The target is cobalt-precorrin 5A hydrolase from Acetobacter, possibly just one domain of it: MIFLGLGWNSRATLAQAQACIARALAYHSGKELSALAVPAFRHATNLPLQVANCLGIRIVWVELAAMQQMNAHCQTVSARSMQHTGVASVSEACALVAAGPQGKLIVPRCSMNGVTCAVAEGDI

The starting binder is a 123-residue nanobody: DVQLVESGGGLVQPGGSLRLSCAASGRTSSINAMGWFRQAPGKEREFIGAISLKFDTEYYALSEYGRFTISRDNSKNTLYLQMNSLRPEDTAVYYCAASSDDILDPSYYPDYWGQGTLVTVSS

Numbering runs sequentially along each chain, not by an antibody scheme. The binder's CDR2 and adjoining framework pair backbone to backbone with target Gln75, Val77 and Ala79, and CDR2 also reaches the target's Asn113–Gly114 loop. CDR3 lies along target residues 108–113 and the helix bearing Arg23 and Tyr27. Every structure and effect on binding described here is computed, not measured.

## Step 1: CDR2 and CDR3

The edits are Phe55Tyr, Asp105Asn, Pro106Met and Tyr108Phe. The old residues touch, respectively, target Asn113/Gly114, Arg109/Ser111, Thr76/Pro108 and Arg23/Tyr27. Does this set raise, lower or preserve predicted binding?

Result: It lowers it sharply. The model cannot place the binder reliably, so no contacts explain the loss.

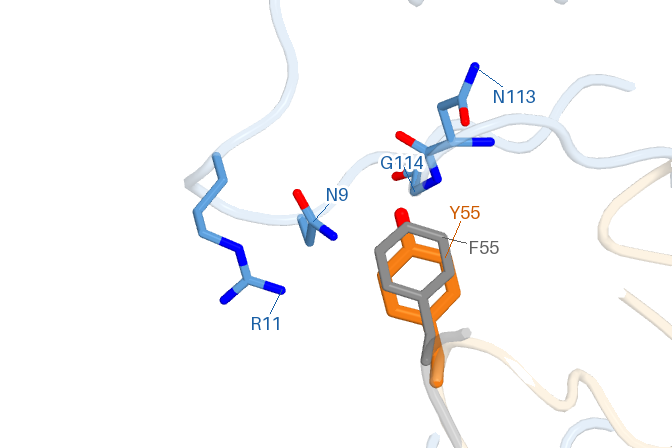
Phe55Tyr near target Asn113 and Gly114, with the old side chain gray, the new one orange and target residues blue. The close-ups each come from a single predicted structure, whose polar contacts are dashed; the text follows the consensus of the predictions, so the two can differ.

## Step 2: Position 55

Phe55Ser removes the ring resting on target Asn113 and Gly114. True or false: this boosts predicted affinity.

Result: False; predicted affinity falls steeply, and no dependable pose emerges. Serine is probably too small to replace the ring's contact with this loop.

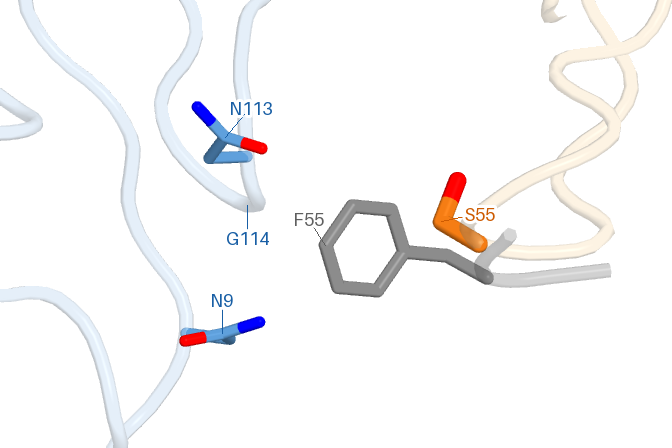
Phe55Ser near target Asn9, Asn113 and Gly114.

## Step 3: Aromatics and proline

Phe55Asn, Tyr59Val, Pro106Asn and Tyr108Phe change residues that touch target Asn113/Gly114, Arg109, Thr76/Pro108 and Arg23/Tyr27, respectively. Is this a predicted improvement?

Result: No, a large predicted regression. The binder's placement is uncertain, and no single edit can be blamed.

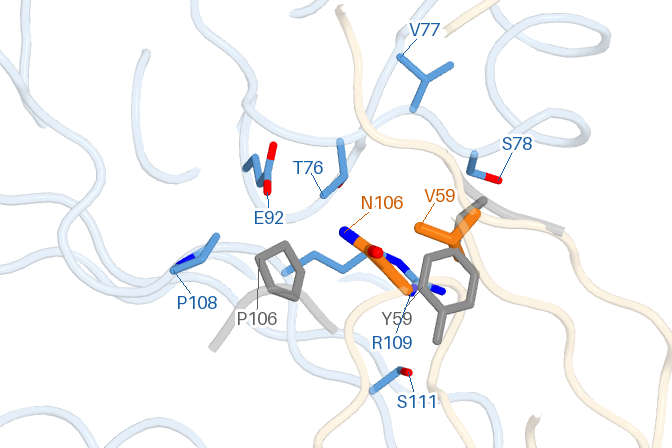
Pro106Asn and Tyr59Val, laid onto the earlier design's pose, near target Thr76, Pro108 and Arg109.

## Step 4: Positions 55 and 101

Phe55Glu replaces the ring on target Asn113 and Gly114, and Asp101Glu lengthens a residue with no steady target contact. Where does predicted binding stand against the starting design?

Result: Ahead, and both edits carry forward. Glu55 hydrogen-bonds to target Asn9, forms a salt bridge with Arg11 and touches Gly114. Binder Glu101 pairs with target Arg23. Matching acids to these arginines plausibly helps, though the edits are not separated here.

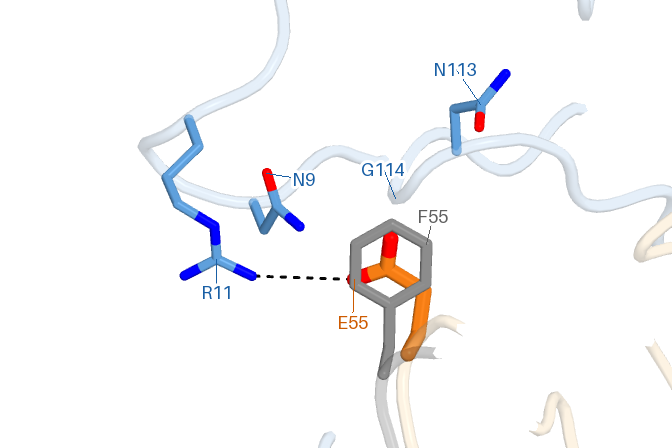
Phe55Glu near target Asn9, Arg11 and Gly114.

## Step 5: Position 102

Asp102Ile replaces a side chain that hydrogen-bonds to the backbone of target Asn113. Does predicted binding rise, fall or hold?

Result: It falls. Ile102 rests against target Ser111 and Asn113, but its side chain cannot hydrogen-bond, a likely cause. Binder Glu55 and Asp105 also lose their salt bridges to target Arg11 and Arg109.

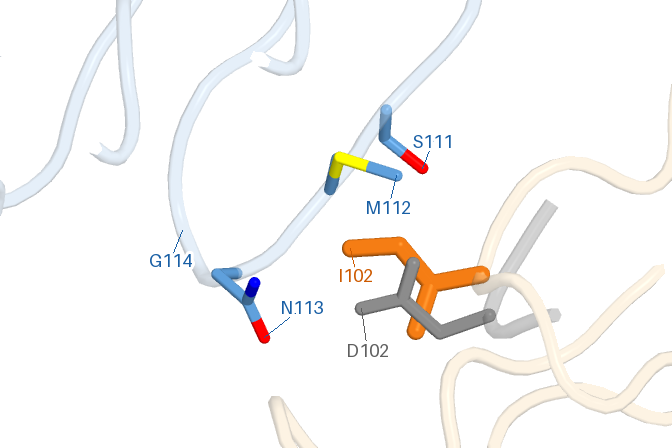
Asp102Ile near target Ser111 and Asn113.

## Step 6: Positions 57 and 101

Thr57Gln changes a residue lying against target Arg80, and Glu101Asp shortens the acid paired with target Arg23. True or false: predicted affinity rises.

Result: False; it stays about level, and neither edit is kept. Gln57 still touches target Arg80, and Asp101 pairs with target Arg23. Either acid seems adequate at 101, which suggests that Glu55 drives the gain in step 4.

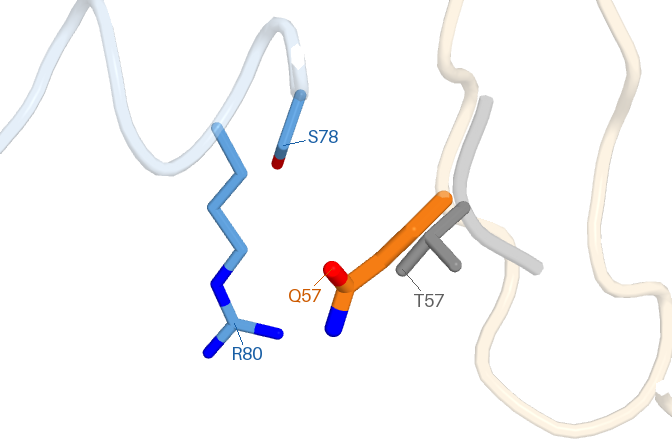
Thr57Gln near target Ser78 and Arg80.

## Step 7: Position 57

Thr57Glu puts an acid where threonine touches target Arg80. Does modelled binding improve?

Result: Yes, and this becomes the best design so far. Glu57 keeps that packing while adding a salt bridge to target Arg80 and a hydrogen bond to Ser78. The similarly sized glutamine brings no gain in step 6, so charge is the likely reason.

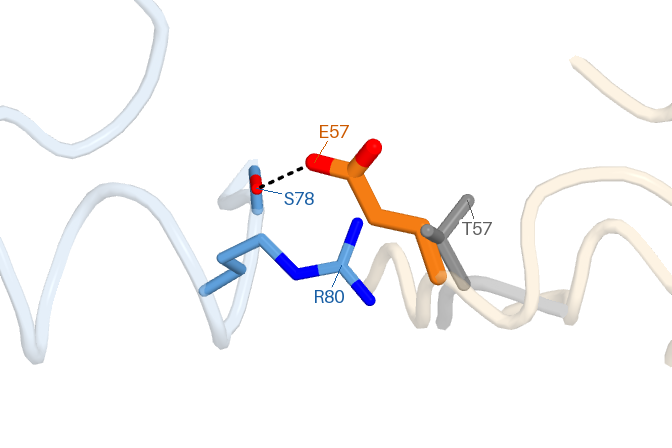
Thr57Glu near target Ser78 and Arg80.

## Step 8: Position 105

Asp105Gln replaces an acid that pairs with target Arg109, touches Cys110 and hydrogen-bonds to Ser111. Where does predicted binding stand against the best design so far?

Result: About level, and the edit is not kept. Gln105 touches target Pro108 and hydrogen-bonds to the Arg109 backbone. Binder Glu57 takes over the salt bridge to target Arg109, perhaps offsetting the loss.

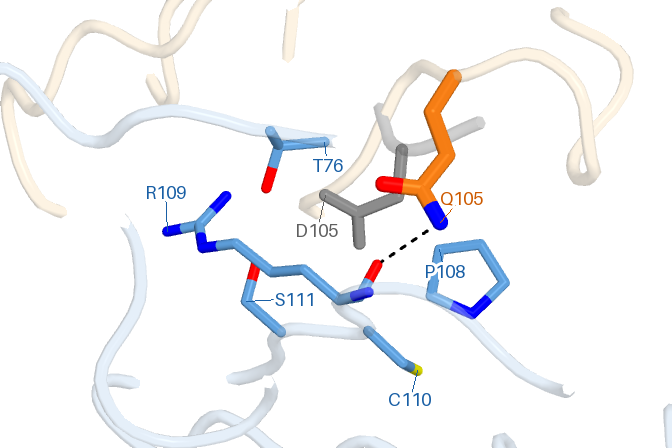
Asp105Gln near target Pro108, Arg109 and Ser111.

## Step 9: Position 59 and CDR3

Asp105Gln returns alongside Tyr59Gln, Leu104Ile and Ser107Tyr. Tyr59 touches target Ser78 and Arg109, Leu104 has no steady target contact, and Ser107 meets target Tyr27. Does the set raise, lower or preserve predicted binding?

Result: It raises it greatly, and all four edits carry forward. Ile104 pairs backbones with target Ser111, Gln105 touches target Tyr27 and Cys110, and Tyr107 lies against target Tyr27 and Pro108. Gln59 stays on target Arg109, which gains a salt bridge from binder Glu57. CDR3 may be better seated, but no single edit can take the credit.

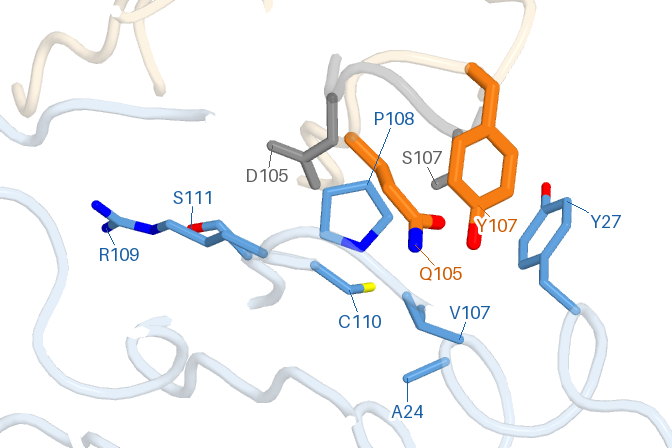
Asp105Gln and Ser107Tyr near target Tyr27, Pro108 and Cys110.

## Step 10: CDR2 and position 108

Glu55Phe, Glu57Thr and Gln59Tyr replace residues contacting mainly target Asn9/Arg11, Ser78/Arg80/Arg109 and Arg109, respectively. Tyr108Lys replaces a ring that only grazes target Arg23 and Tyr27. True or false: predicted affinity rises.

Result: False; it drops sharply, with no reliable pose. Removing acids and adding lysine probably suits this arginine-rich surface poorly.

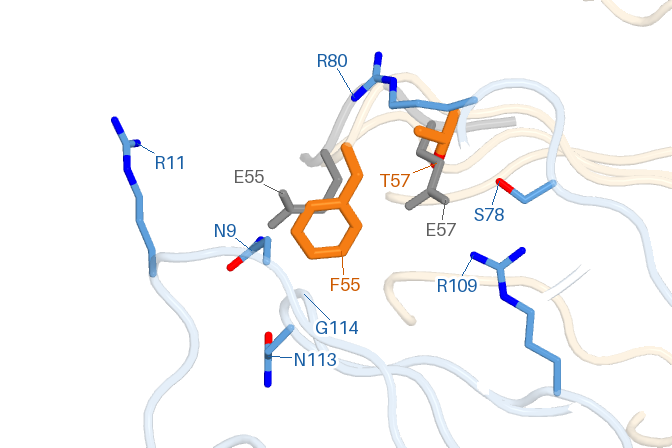
Glu55Phe and Glu57Thr near target Arg11, Arg80 and Arg109.

## Step 11: Positions 57, 59, 103 and 108

Glu57Ile and Gln59Tyr alter residues contacting target Arg109. Ile103Met changes one touching target Arg23 and Cys110, and Tyr108Glu replaces the ring near target Tyr27. Is this a predicted improvement?

Result: No, a large predicted regression, even though Glu108 pairs with target Arg23 and hydrogen-bonds to Tyr27. Ile57 keeps only its packing against target Arg80, Met103 shifts to target Ser111, and binder Glu55 loses its bond to target Asn9. These changes may outweigh the new salt bridge.

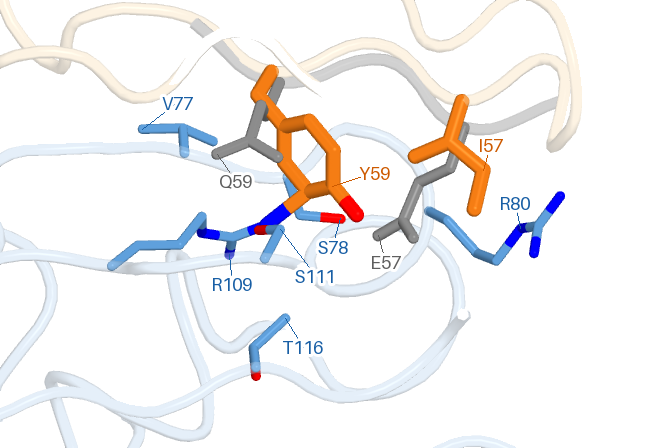
Gln59Tyr and Glu57Ile near target Ser78, Arg80 and Arg109.

## Step 12: Positions 105 and 107

Gln105Asn shortens a residue touching target Tyr27 and Cys110, while Tyr107Asp removes a ring touching target Tyr27 and Pro108. Where does predicted binding stand against the best design so far?

Result: About level, and neither edit is kept. Asp107 only brushes target Pro108, but Asn105 hydrogen-bonds to the target backbone at Pro108 and Arg109. Those bonds may compensate, or the ring may contribute little.

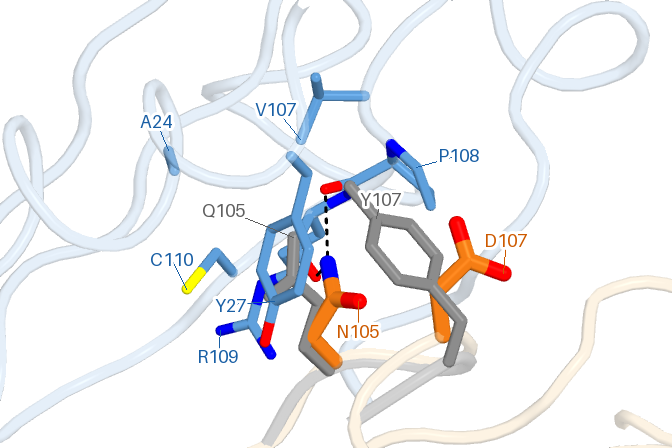
Gln105Asn and Tyr107Asp near target Tyr27, Pro108 and Arg109.

## Step 13: Positions 55, 59, 99 and 107

Glu55Phe, Gln59Tyr and Tyr107Ser replace residues contacting target Asn9/Arg11, Arg109 and Tyr27/Pro108, respectively. Ser99Gly changes one with no steady target contact. Does predicted binding rise, fall or hold?

Result: It falls steeply. Phe55 returns to target Asn113 and Gly114 without glutamate's side-chain bonds, and binder Asp102 loses its backbone pairing with target Asn113. A looser hold on this loop is one plausible cause.

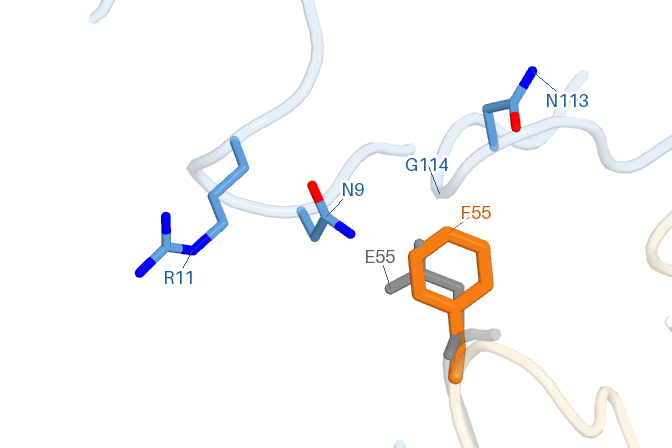
Glu55Phe near target Asn9, Arg11, Asn113 and Gly114.

## Step 14: Positions 55 and 108

Glu55Phe removes the acid bonded to target Asn9 and Arg11, and Tyr108Lys replaces the ring grazing target Arg23 and Tyr27. True or false: this pair boosts predicted affinity.

Result: False; predicted affinity is far lower. Both new residues make only faint target contact. Binder Glu57 loses its bond to target Ser78, and Asp102 its backbone pairing with target Asn113. Either edit could contribute, since both worsen the charge match.

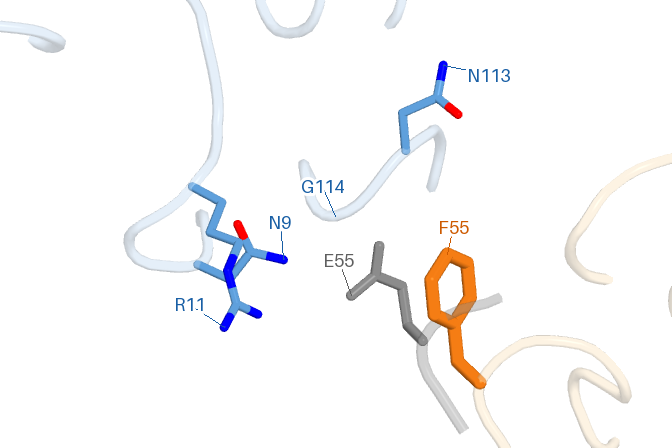
Glu55Phe near target Asn9, Arg11 and Asn113.

## Step 15: Position 102 again

Asp102Ser shortens a residue that holds target Asn113 through both backbone and side chain. Does modelled binding improve?

Result: No, it worsens greatly. Ser102 merely skims target residues 111–113, and binder Glu55 loses contacts with target Asn9, Arg80 and Gly114. Together with step 5, this suggests that aspartate anchors the loop and helps position Glu55.

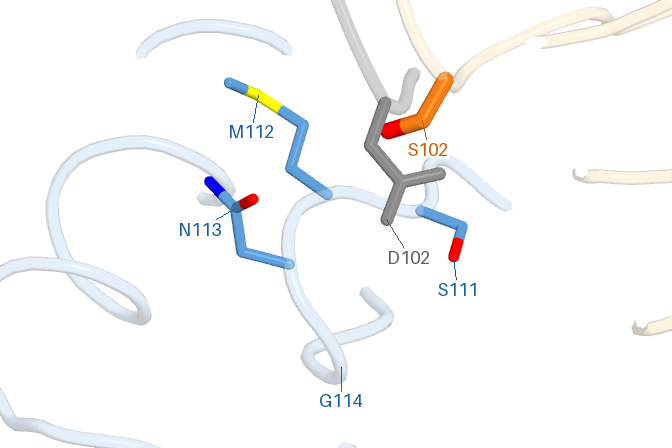
Asp102Ser near target Ser111, Met112 and Asn113.

## Step 16: CDR2 and position 107

Lys54Thr, Glu57Thr, Gln59Tyr and Tyr107Asn replace residues contacting target Asn113, Ser78/Arg80/Arg109, Arg109 and Tyr27/Pro108, respectively. Where does predicted binding stand against the best design so far?

Result: Far behind. Thr54 has no steady target contact, Thr57 and Asn107 make little, and binder Glu55 loses its bonds to target Asn9 and Arg11. Disruption of CDR2's polar network is a likely contributor.

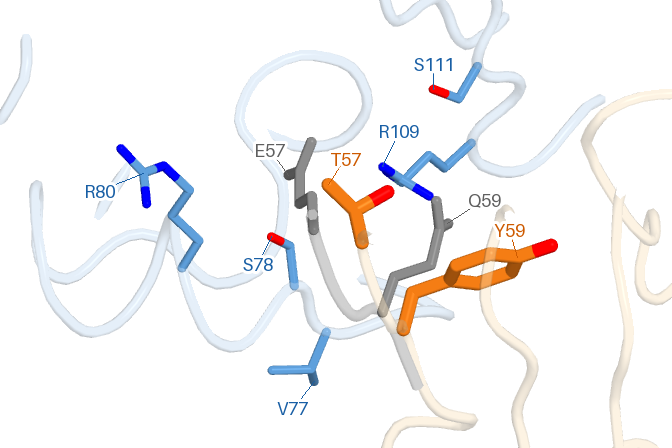
Gln59Tyr and Glu57Thr near target Ser78, Arg80 and Arg109.

## What the target wants

The best design overall comes from step 9: DVQLVESGGGLVQPGGSLRLSCAASGRTSSINAMGWFRQAPGKEREFIGAISLKEDEEQYALSEYGRFTISRDNSKNTLYLQMNSLRPEDTAVYYCAASSEDIIQPYYYPDYWGQGTLVTVSS

It carries Phe55Glu, Thr57Glu, Tyr59Gln, Asp101Glu, Leu104Ile, Asp105Gln and Ser107Tyr. Its predicted binding is far better than the starting design's, and its interface is modelled with confidence.

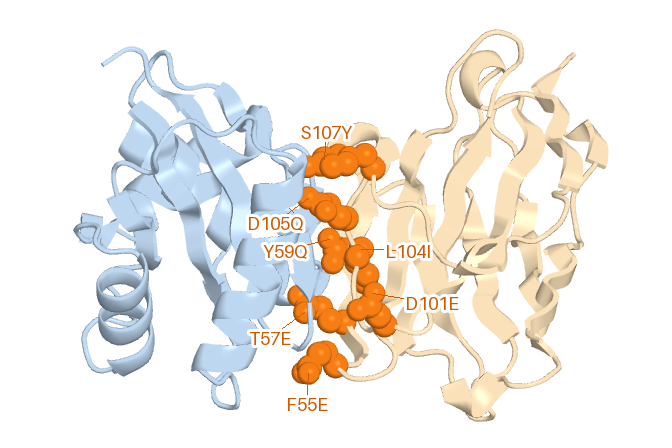
The final complex, with the target pale blue, the binder pale orange and side chains that differ from the start as orange spheres.

The predictions favor well-placed acids on the binder: glutamate at 55 for target Asn9 and Arg11, glutamate at 57 for target Ser78 and the nearby arginines, and aspartate at 102 for the backbone of target Asn113. Single edits support the choices at 57 and 102 most directly.

The favored design also pairs backbones with the target through binder positions 58, 60, 62, 102 and 104, though 58, 60 and 62 are never varied. Binder Gln59, Ile104, Gln105 and Tyr107 are favored as a group. There appears to be latitude at 101, where either acid reaches target Arg23, and at 105 and 107, where asparagine and aspartate together do about as well.

The predictions argue against serine at 55, serine or isoleucine at 102, and combinations that strip the acids from 55 or 57, with or without lysine at 108. They favor protecting this polar network over trading it for a new salt bridge elsewhere.